# An antibody at the helices and strands of a DsrE protein

The surface this antibody covers on its target, a DsrE family protein from Acidithiobacillaceae, takes in parts of several helices, the strands beside them and their connecting loops. Charged side chains lie among exposed backbone groups and small nonpolar patches.

Target sequence: MQWTVLIRSVAGSESNPVLHALRTAIAALADDIQVKVFFLEAAVEVLRSGAQTAHAVHHDLLAEIRELGGEIHVIVLPNDAGDPFLPGVKIGNMATLVRSMKSSDQVISF

The binder is an antibody Fv, made of a heavy (VH) and a light (VL) variable domain.

Starting design: VH: EVQLVQSGAEVKKPGSSVKVSCKASGGTLSDHAISWVRQAPGQGLEWMGGIVPIYGKINYAQKFQGRVTITADESTSTAYMELSSLRSEDTAVYYCARGDPWTSEFDIWGQGTLVTVSS VL: NFMLTQPHSVSESPGKTVTISCTRSSGNIKYHFVYWYQQRPGSAPTTVIIRNRFRPSGVPDRFSGSIDSSSNSASLTISGLKTEDEADYYCQSSDDSTDNVVFGGGTKLTVL

Here is the predicted structure of the unmutated complex.
Amino acid sequence: MQWTVLIRSVAGSESNPVLHALRTAIAALADDIQVKVFFLEAAVEVLRSGAQTAHAVHHDLLAEIRELGGEIHVIVLPNDAGDPFLPGVKIGNMATLVRSMKSSDQVISF
Amino acid sequence: EVQLVQSGAEVKKPGSSVKVSCKASGGTLSDHAISWVRQAPGQGLEWMGGIVPIYGKINYAQKFQGRVTITADESTSTAYMELSSLRSEDTAVYYCARGDPWTSEFDIWGQGTLVTVSS
Amino acid sequence: NFMLTQPHSVSESPGKTVTISCTRSSGNIKYHFVYWYQQRPGSAPTTVIIRNRFRPSGVPDRFSGSIDSSSNSASLTISGLKTEDEADYYCQSSDDSTDNVVFGGGTKLTVL
Repeated sequence: MQWTVLIRSVAGSESNPVLHALRTAIAALADDIQVKVFFLEAAVEVLRSGAQTAHAVHHDLLAEIRELGGEIHVIVLPNDAGDPFLPGVKIGNMATLVRSMKSSDQVISF
Repeated sequence: EVQLVQSGAEVKKPGSSVKVSCKASGGTLSDHAISWVRQAPGQGLEWMGGIVPIYGKINYAQKFQGRVTITADESTSTAYMELSSLRSEDTAVYYCARGDPWTSEFDIWGQGTLVTVSS
Repeated sequence: NFMLTQPHSVSESPGKTVTISCTRSSGNIKYHFVYWYQQRPGSAPTTVIIRNRFRPSGVPDRFSGSIDSSSNSASLTISGLKTEDEADYYCQSSDDSTDNVVFGGGTKLTVL
């Protein structure tokens, strides 16, 4: 069984949707569900290597997701000029996302 | 079901080249990674390099840089590995393997091609 | 560059459990997926574990994989050993910065 978890929301908002998405992914992985997590839009800033202090809790959860065999993907425009992404983050495109969604039993957006 | 079918065994002289083919049947190569892995007699597995045809991405292991050329023909769903300047220590079984273009996983392996380099 | 170190051989009796280790020499193993391959004599390898712990379709659930970050190692565990499990087992991982793929030296499993 596989899930695609899509994260578009800004980190650190009042509802904290990034935190909830990452905890959902961990819970699914703990239940032996394969998980692919995709960051796009504003959410990609969580994955920047220079964001460690601002997003320490998120980075800890991402490390746990990877250890459990979850994949972390980021979708950026071809001309992205931001800081490099964290180790273990796979840079993809919309085709990568569509393939993941087609092969998943659930697609969950935050 | 996708299968990888490789070309037959070859006997080569030192200093020559060999080109091994790997054809996917029942599927396409274009959005997969195709890697080449060799195994000398009695030895372990050794990665040589790989290609992701849709992205034009090719990587070679440092040990083989300059001697190995990996290509793909998407119209025939066939990948190729050419190894030049052959030496006796290049005697091995050469495997192709298909996998996820974003990870180093291999999900389908070819049957292997024995290349013997002898005088 | 990094290496993956496996024990040269392990043995155990049918019905018992064996664990094969795979230790990464540099870099933190939790950032790079580990894969496991089985190779029976005279045959091509087959994949038994992907992304640290998941089984491809058709692989028995007595095969399991795990990561131990404190020892920088991965483990393949085979429970309920059968004589058909006698094979060579290879771990594999990568280095994201060079896209380099590295296999462990292999472990010969004997079921006696």

Binder residues carry a VH or VL label, and numbering is sequential along each chain, without an antibody numbering scheme. Each trial makes one mutation in the working design, the best variant so far, and is compared with it. All structures and outcomes here are computed predictions about the interface, not measurements.

## The VL loops at the helix ends

Trial 1 is VL R53V, in CDR-L2. The arginine forms a salt bridge with target D32, hydrogen-bonds to the backbone of target L29 and L68, and rests against L68. The result is a predicted loss. Valine only grazes target E67 and L68, and probably lacks both the reach and the polar groups this site calls for.

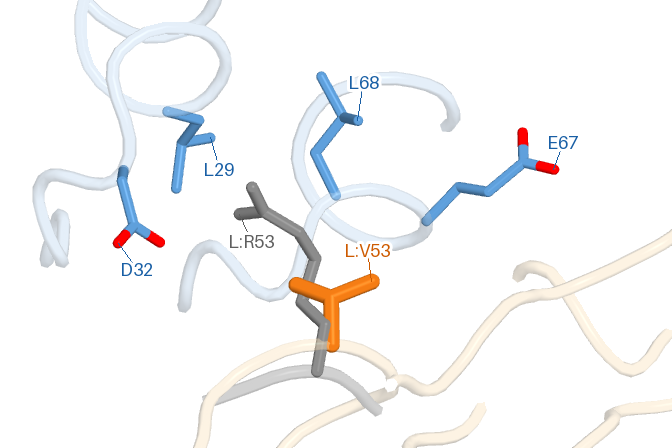
VL R53V, with the old side chain in gray, the new one in orange, and target L29, D32, E67 and L68 in blue. Dashes in these pictures mark polar contacts in a single prediction; the discussion ignores those that don't recur across predictions.

Trial 2, VL Y31I, replaces a CDR-L1 tyrosine that lies against target R66. The predicted effect is negative. Isoleucine touches target P87 instead, apparently a poor trade for a flat ring against the arginine.

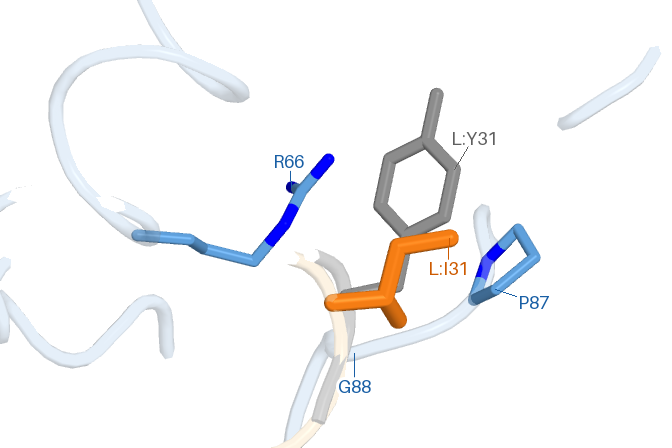
VL Y31I beside target R66, P87 and G88.

In trial 3, VL F54Y adds a hydroxyl to a CDR-L2 ring nestled among target L29, D32, I33, Q34 and G69. A large predicted loss follows. The complex cannot be modelled reliably, so it is only a guess that the hydroxyl finds no room or hydrogen-bond partner.

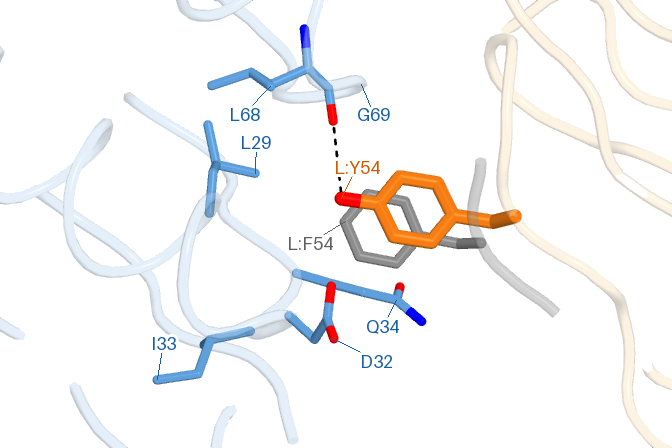
VL F54Y among target L29, D32, I33, Q34 and G69.

Trial 4, VL Y31W, puts tryptophan in place of the tyrosine against target R66. This brings a predicted gain, and the mutation enters the working design. Tryptophan keeps the R66 contact, adds a backbone hydrogen bond with it, and reaches target L62, A63 and P87, while neighbouring VL K30 settles against A63. The broader ring likely helps by spanning helix and loop together, which neither tyrosine nor isoleucine does.

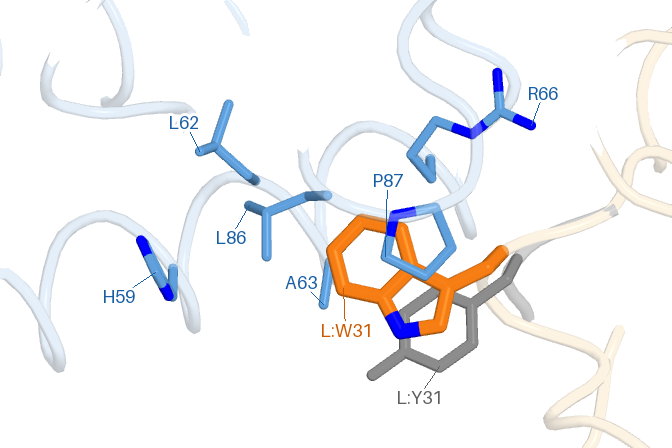
VL Y31W with target L62, A63, R66 and P87.

Trial 5 is VL R53P, at the arginine linking target D32 with the L29 and L68 backbone. The predicted effect is strongly negative, and no dependable binding arrangement emerges. Proline cannot make arginine's polar bonds and may also distort the loop.

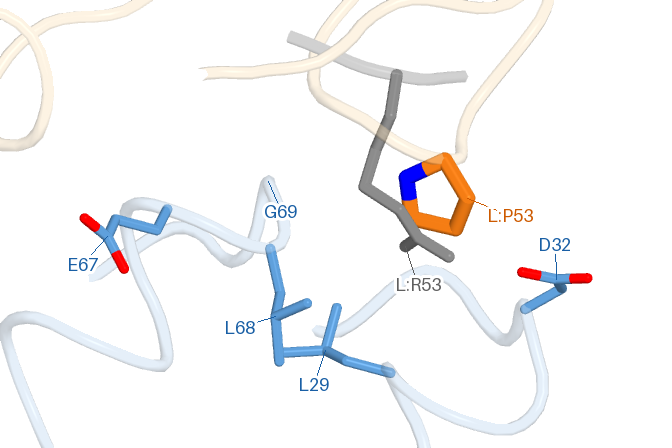
VL R53P, laid onto the earlier design's pose, near target L29, D32 and L68.

Trial 6, VL K30I, changes a CDR-L1 lysine that leans on target A63 and E67. The predicted effect is positive, so isoleucine is carried forward. It sits against A63, although two hydrogen bonds disappear: VL R51 to the target G69 backbone, and VL S69 to target E67. A compact nonpolar side chain may suit alanine's methyl group better than a flexible, charged one.

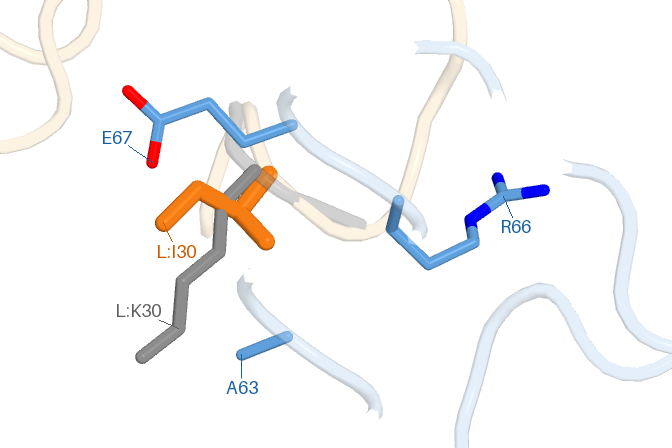
VL K30I facing target A63, R66 and E67.

Trial 7 makes VL F33Y, where the CDR-L1 phenylalanine covers target R66, G69 and E71. The predicted loss is large. Tyrosine keeps those contacts, touches target G70, and hydrogen-bonds to R66 and the G70 and E71 backbone. VL R51 also regains its bond to G69, while VL D96 loses a salt bridge with target K90. These contacts do not readily explain so large a loss, a reminder that extra hydrogen bonds need not improve a design.

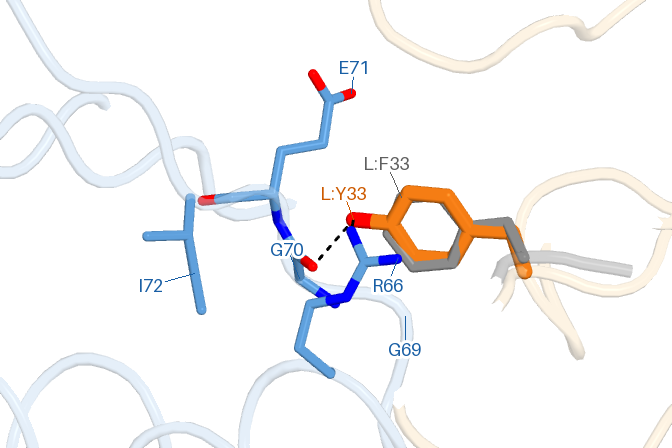
VL F33Y over target R66, G69, G70 and E71.

Trial 8, VL R53A, trims the arginine that reaches target D32, L29 and L68 to a methyl group. It gives a predicted loss. Alanine makes no lasting contact with the target, presumably because it is too short.

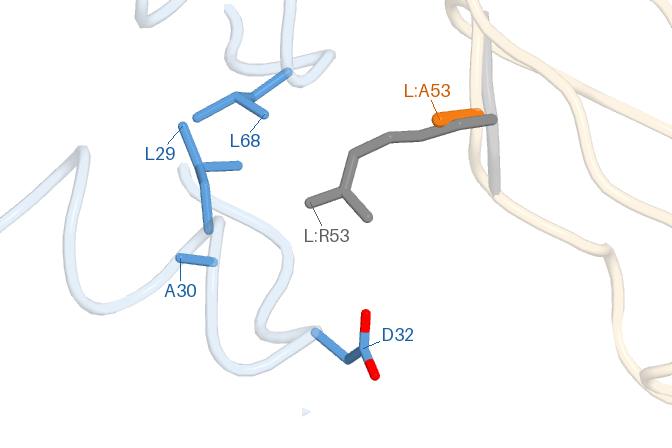
VL R53A near target L29, A30, D32 and L68.

Trial 9, VL R53G, removes that same side chain altogether. The predicted effect is negative. Glycine has no consistent target contact either, which suggests that the missing salt bridge and hydrogen bonds are a cost shared by all these replacements.

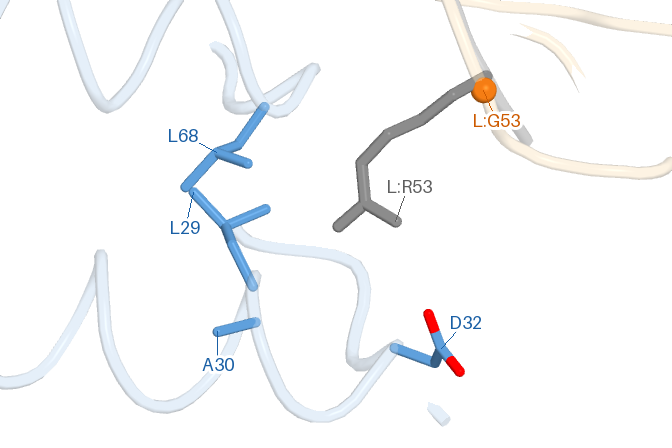
VL R53G with target L29, A30, D32 and L68.

## CDR-H3 and the surface around target K90

In trial 10, VH W102D replaces a tryptophan that lies on target I91 and T96 and shares a backbone hydrogen bond with target K90. The outcome is a predicted gain, and aspartate joins the working design. It contacts target H73 and K90 and forms a salt bridge with target R99, while VL D96 loses its hydrogen bond to the target G88 backbone. With lysine and arginine nearby, complementary charge seems to be worth more than aromatic bulk.

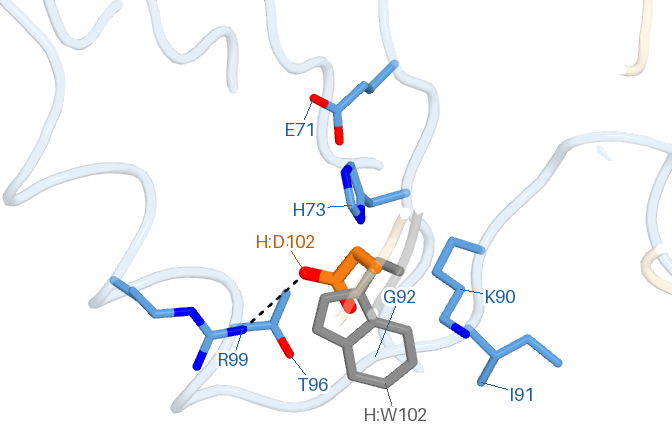
VH W102D with target H73, K90, I91, T96 and R99.

## CDR-L2 beside target Q34

Trial 11, VL F54M, swaps the ring among target L29, D32, I33, Q34 and G69 for a flexible nonpolar chain. The prediction is essentially unchanged, and phenylalanine stays. Methionine touches only Q34, so the ring's other contacts may matter less than their spread suggests.

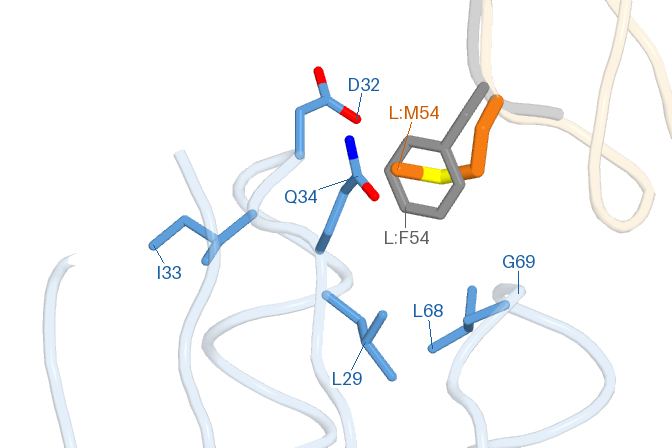
VL F54M beside target L29, D32, I33, Q34 and G69.

## The CDR-H2 and CDR-L1 flanks

Trial 12 is VH I54D, at a CDR-H2 isoleucine that just brushes target R99. The predicted effect is neutral, and the mutation is not kept. Aspartate finds no stable partner, suggesting that an opposite charge needs the right placement to help.

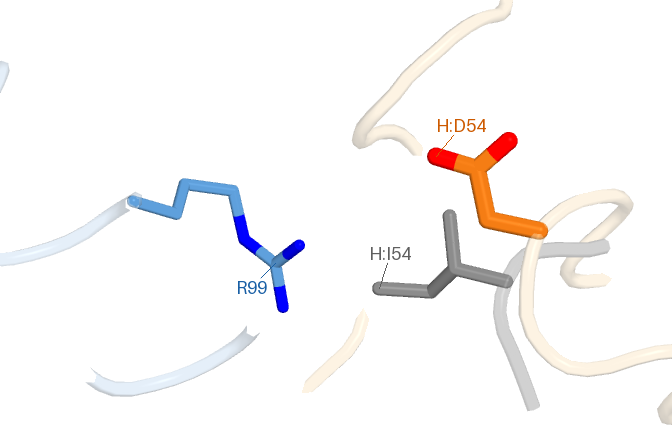
VH I54D near target R99.

Trial 13, VH K57S, replaces a lysine close to the similarly charged target K90. There is no clear predicted change, so lysine remains. Serine makes no persistent contact, and any repulsion it relieves is probably weak.

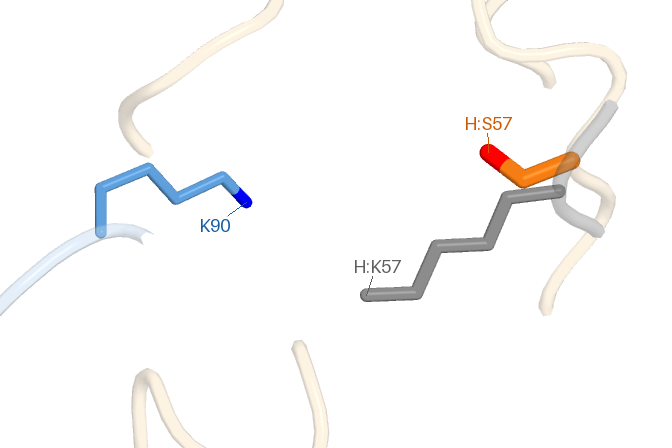
VH K57S near target K90.

Trial 14, VL I30E, changes the isoleucine that now rests on target A63 and E67. A predicted loss results. Glutamate only skims target A63, R66 and E67, although VL F33 picks up target G70 and VL D96 recovers its bond to the target G88 backbone. Poorer nonpolar packing is a likely cause, perhaps along with repulsion from E67.

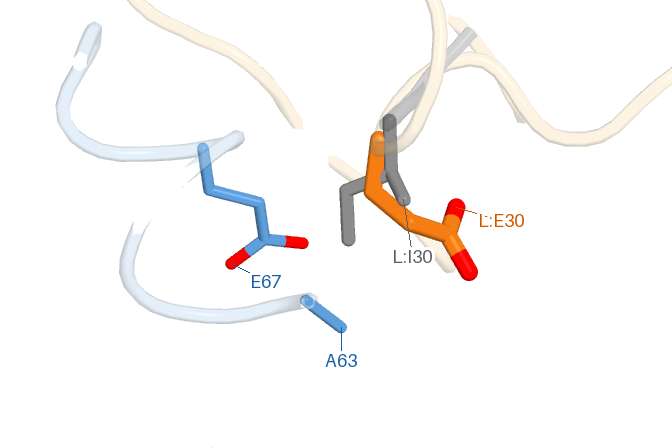
VL I30E facing target A63 and E67.

Trial 15, VH I54Y, puts tyrosine where isoleucine lightly touches target R99. The predicted effect is about nil, and isoleucine stays. Tyrosine lies against R99 and hydrogen-bonds to it, so the contacts leave the lack of benefit unexplained.

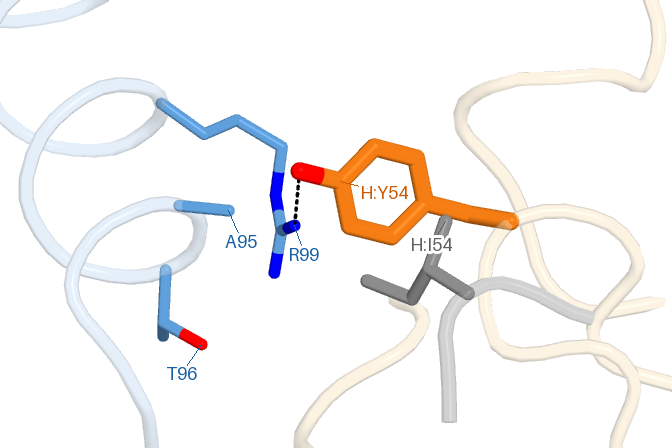
VH I54Y with target A95, T96 and R99.

## The whole interface

The best design of the series combines VL Y31W, VL K30I and VH W102D. It shows a large predicted gain over the start, and its interface is modelled with confidence.

Final design: VH: EVQLVQSGAEVKKPGSSVKVSCKASGGTLSDHAISWVRQAPGQGLEWMGGIVPIYGKINYAQKFQGRVTITADESTSTAYMELSSLRSEDTAVYYCARGDPDTSEFDIWGQGTLVTVSS VL: NFMLTQPHSVSESPGKTVTISCTRSSGNIIWHFVYWYQQRPGSAPTTVIIRNRFRPSGVPDRFSGSIDSSSNSASLTISGLKTEDEADYYCQSSDDSTDNVVFGGGTKLTVL

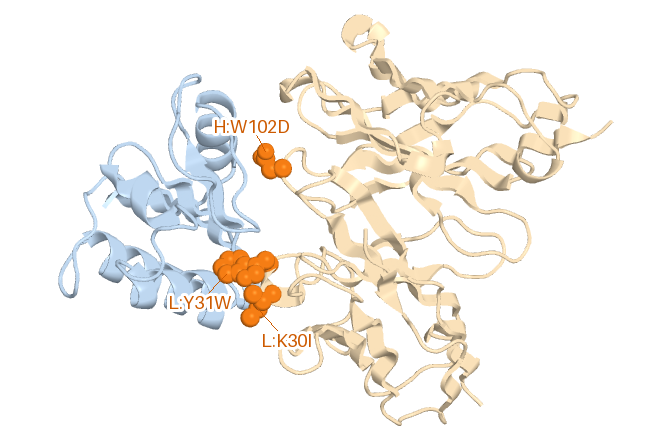
The final complex, with the target in pale blue, the binder in pale orange and the side chains that differ from the start as orange spheres.

The predictions favor nonpolar packing along the target helix around A63 and R66, with isoleucine at VL 30 and the broad ring of tryptophan at VL 31. Elsewhere they favor well-placed charges: arginine at VL 53, which reaches target D32 and nearby backbone, and aspartate at VH 102, which pairs with target R99. VL R51 and N52 also make polar contacts, though no trial tests them.

At VL 33 the preference is for phenylalanine, and at VL 54 for phenylalanine or methionine, while the mutations tried at VH 54 and VH 57 make little difference. The predictions argue against a charged residue at VL 30, isoleucine at VL 31, and giving up the arginine at VL 53. They weigh most heavily against proline at VL 53 and tyrosine at VL 33 or VL 54.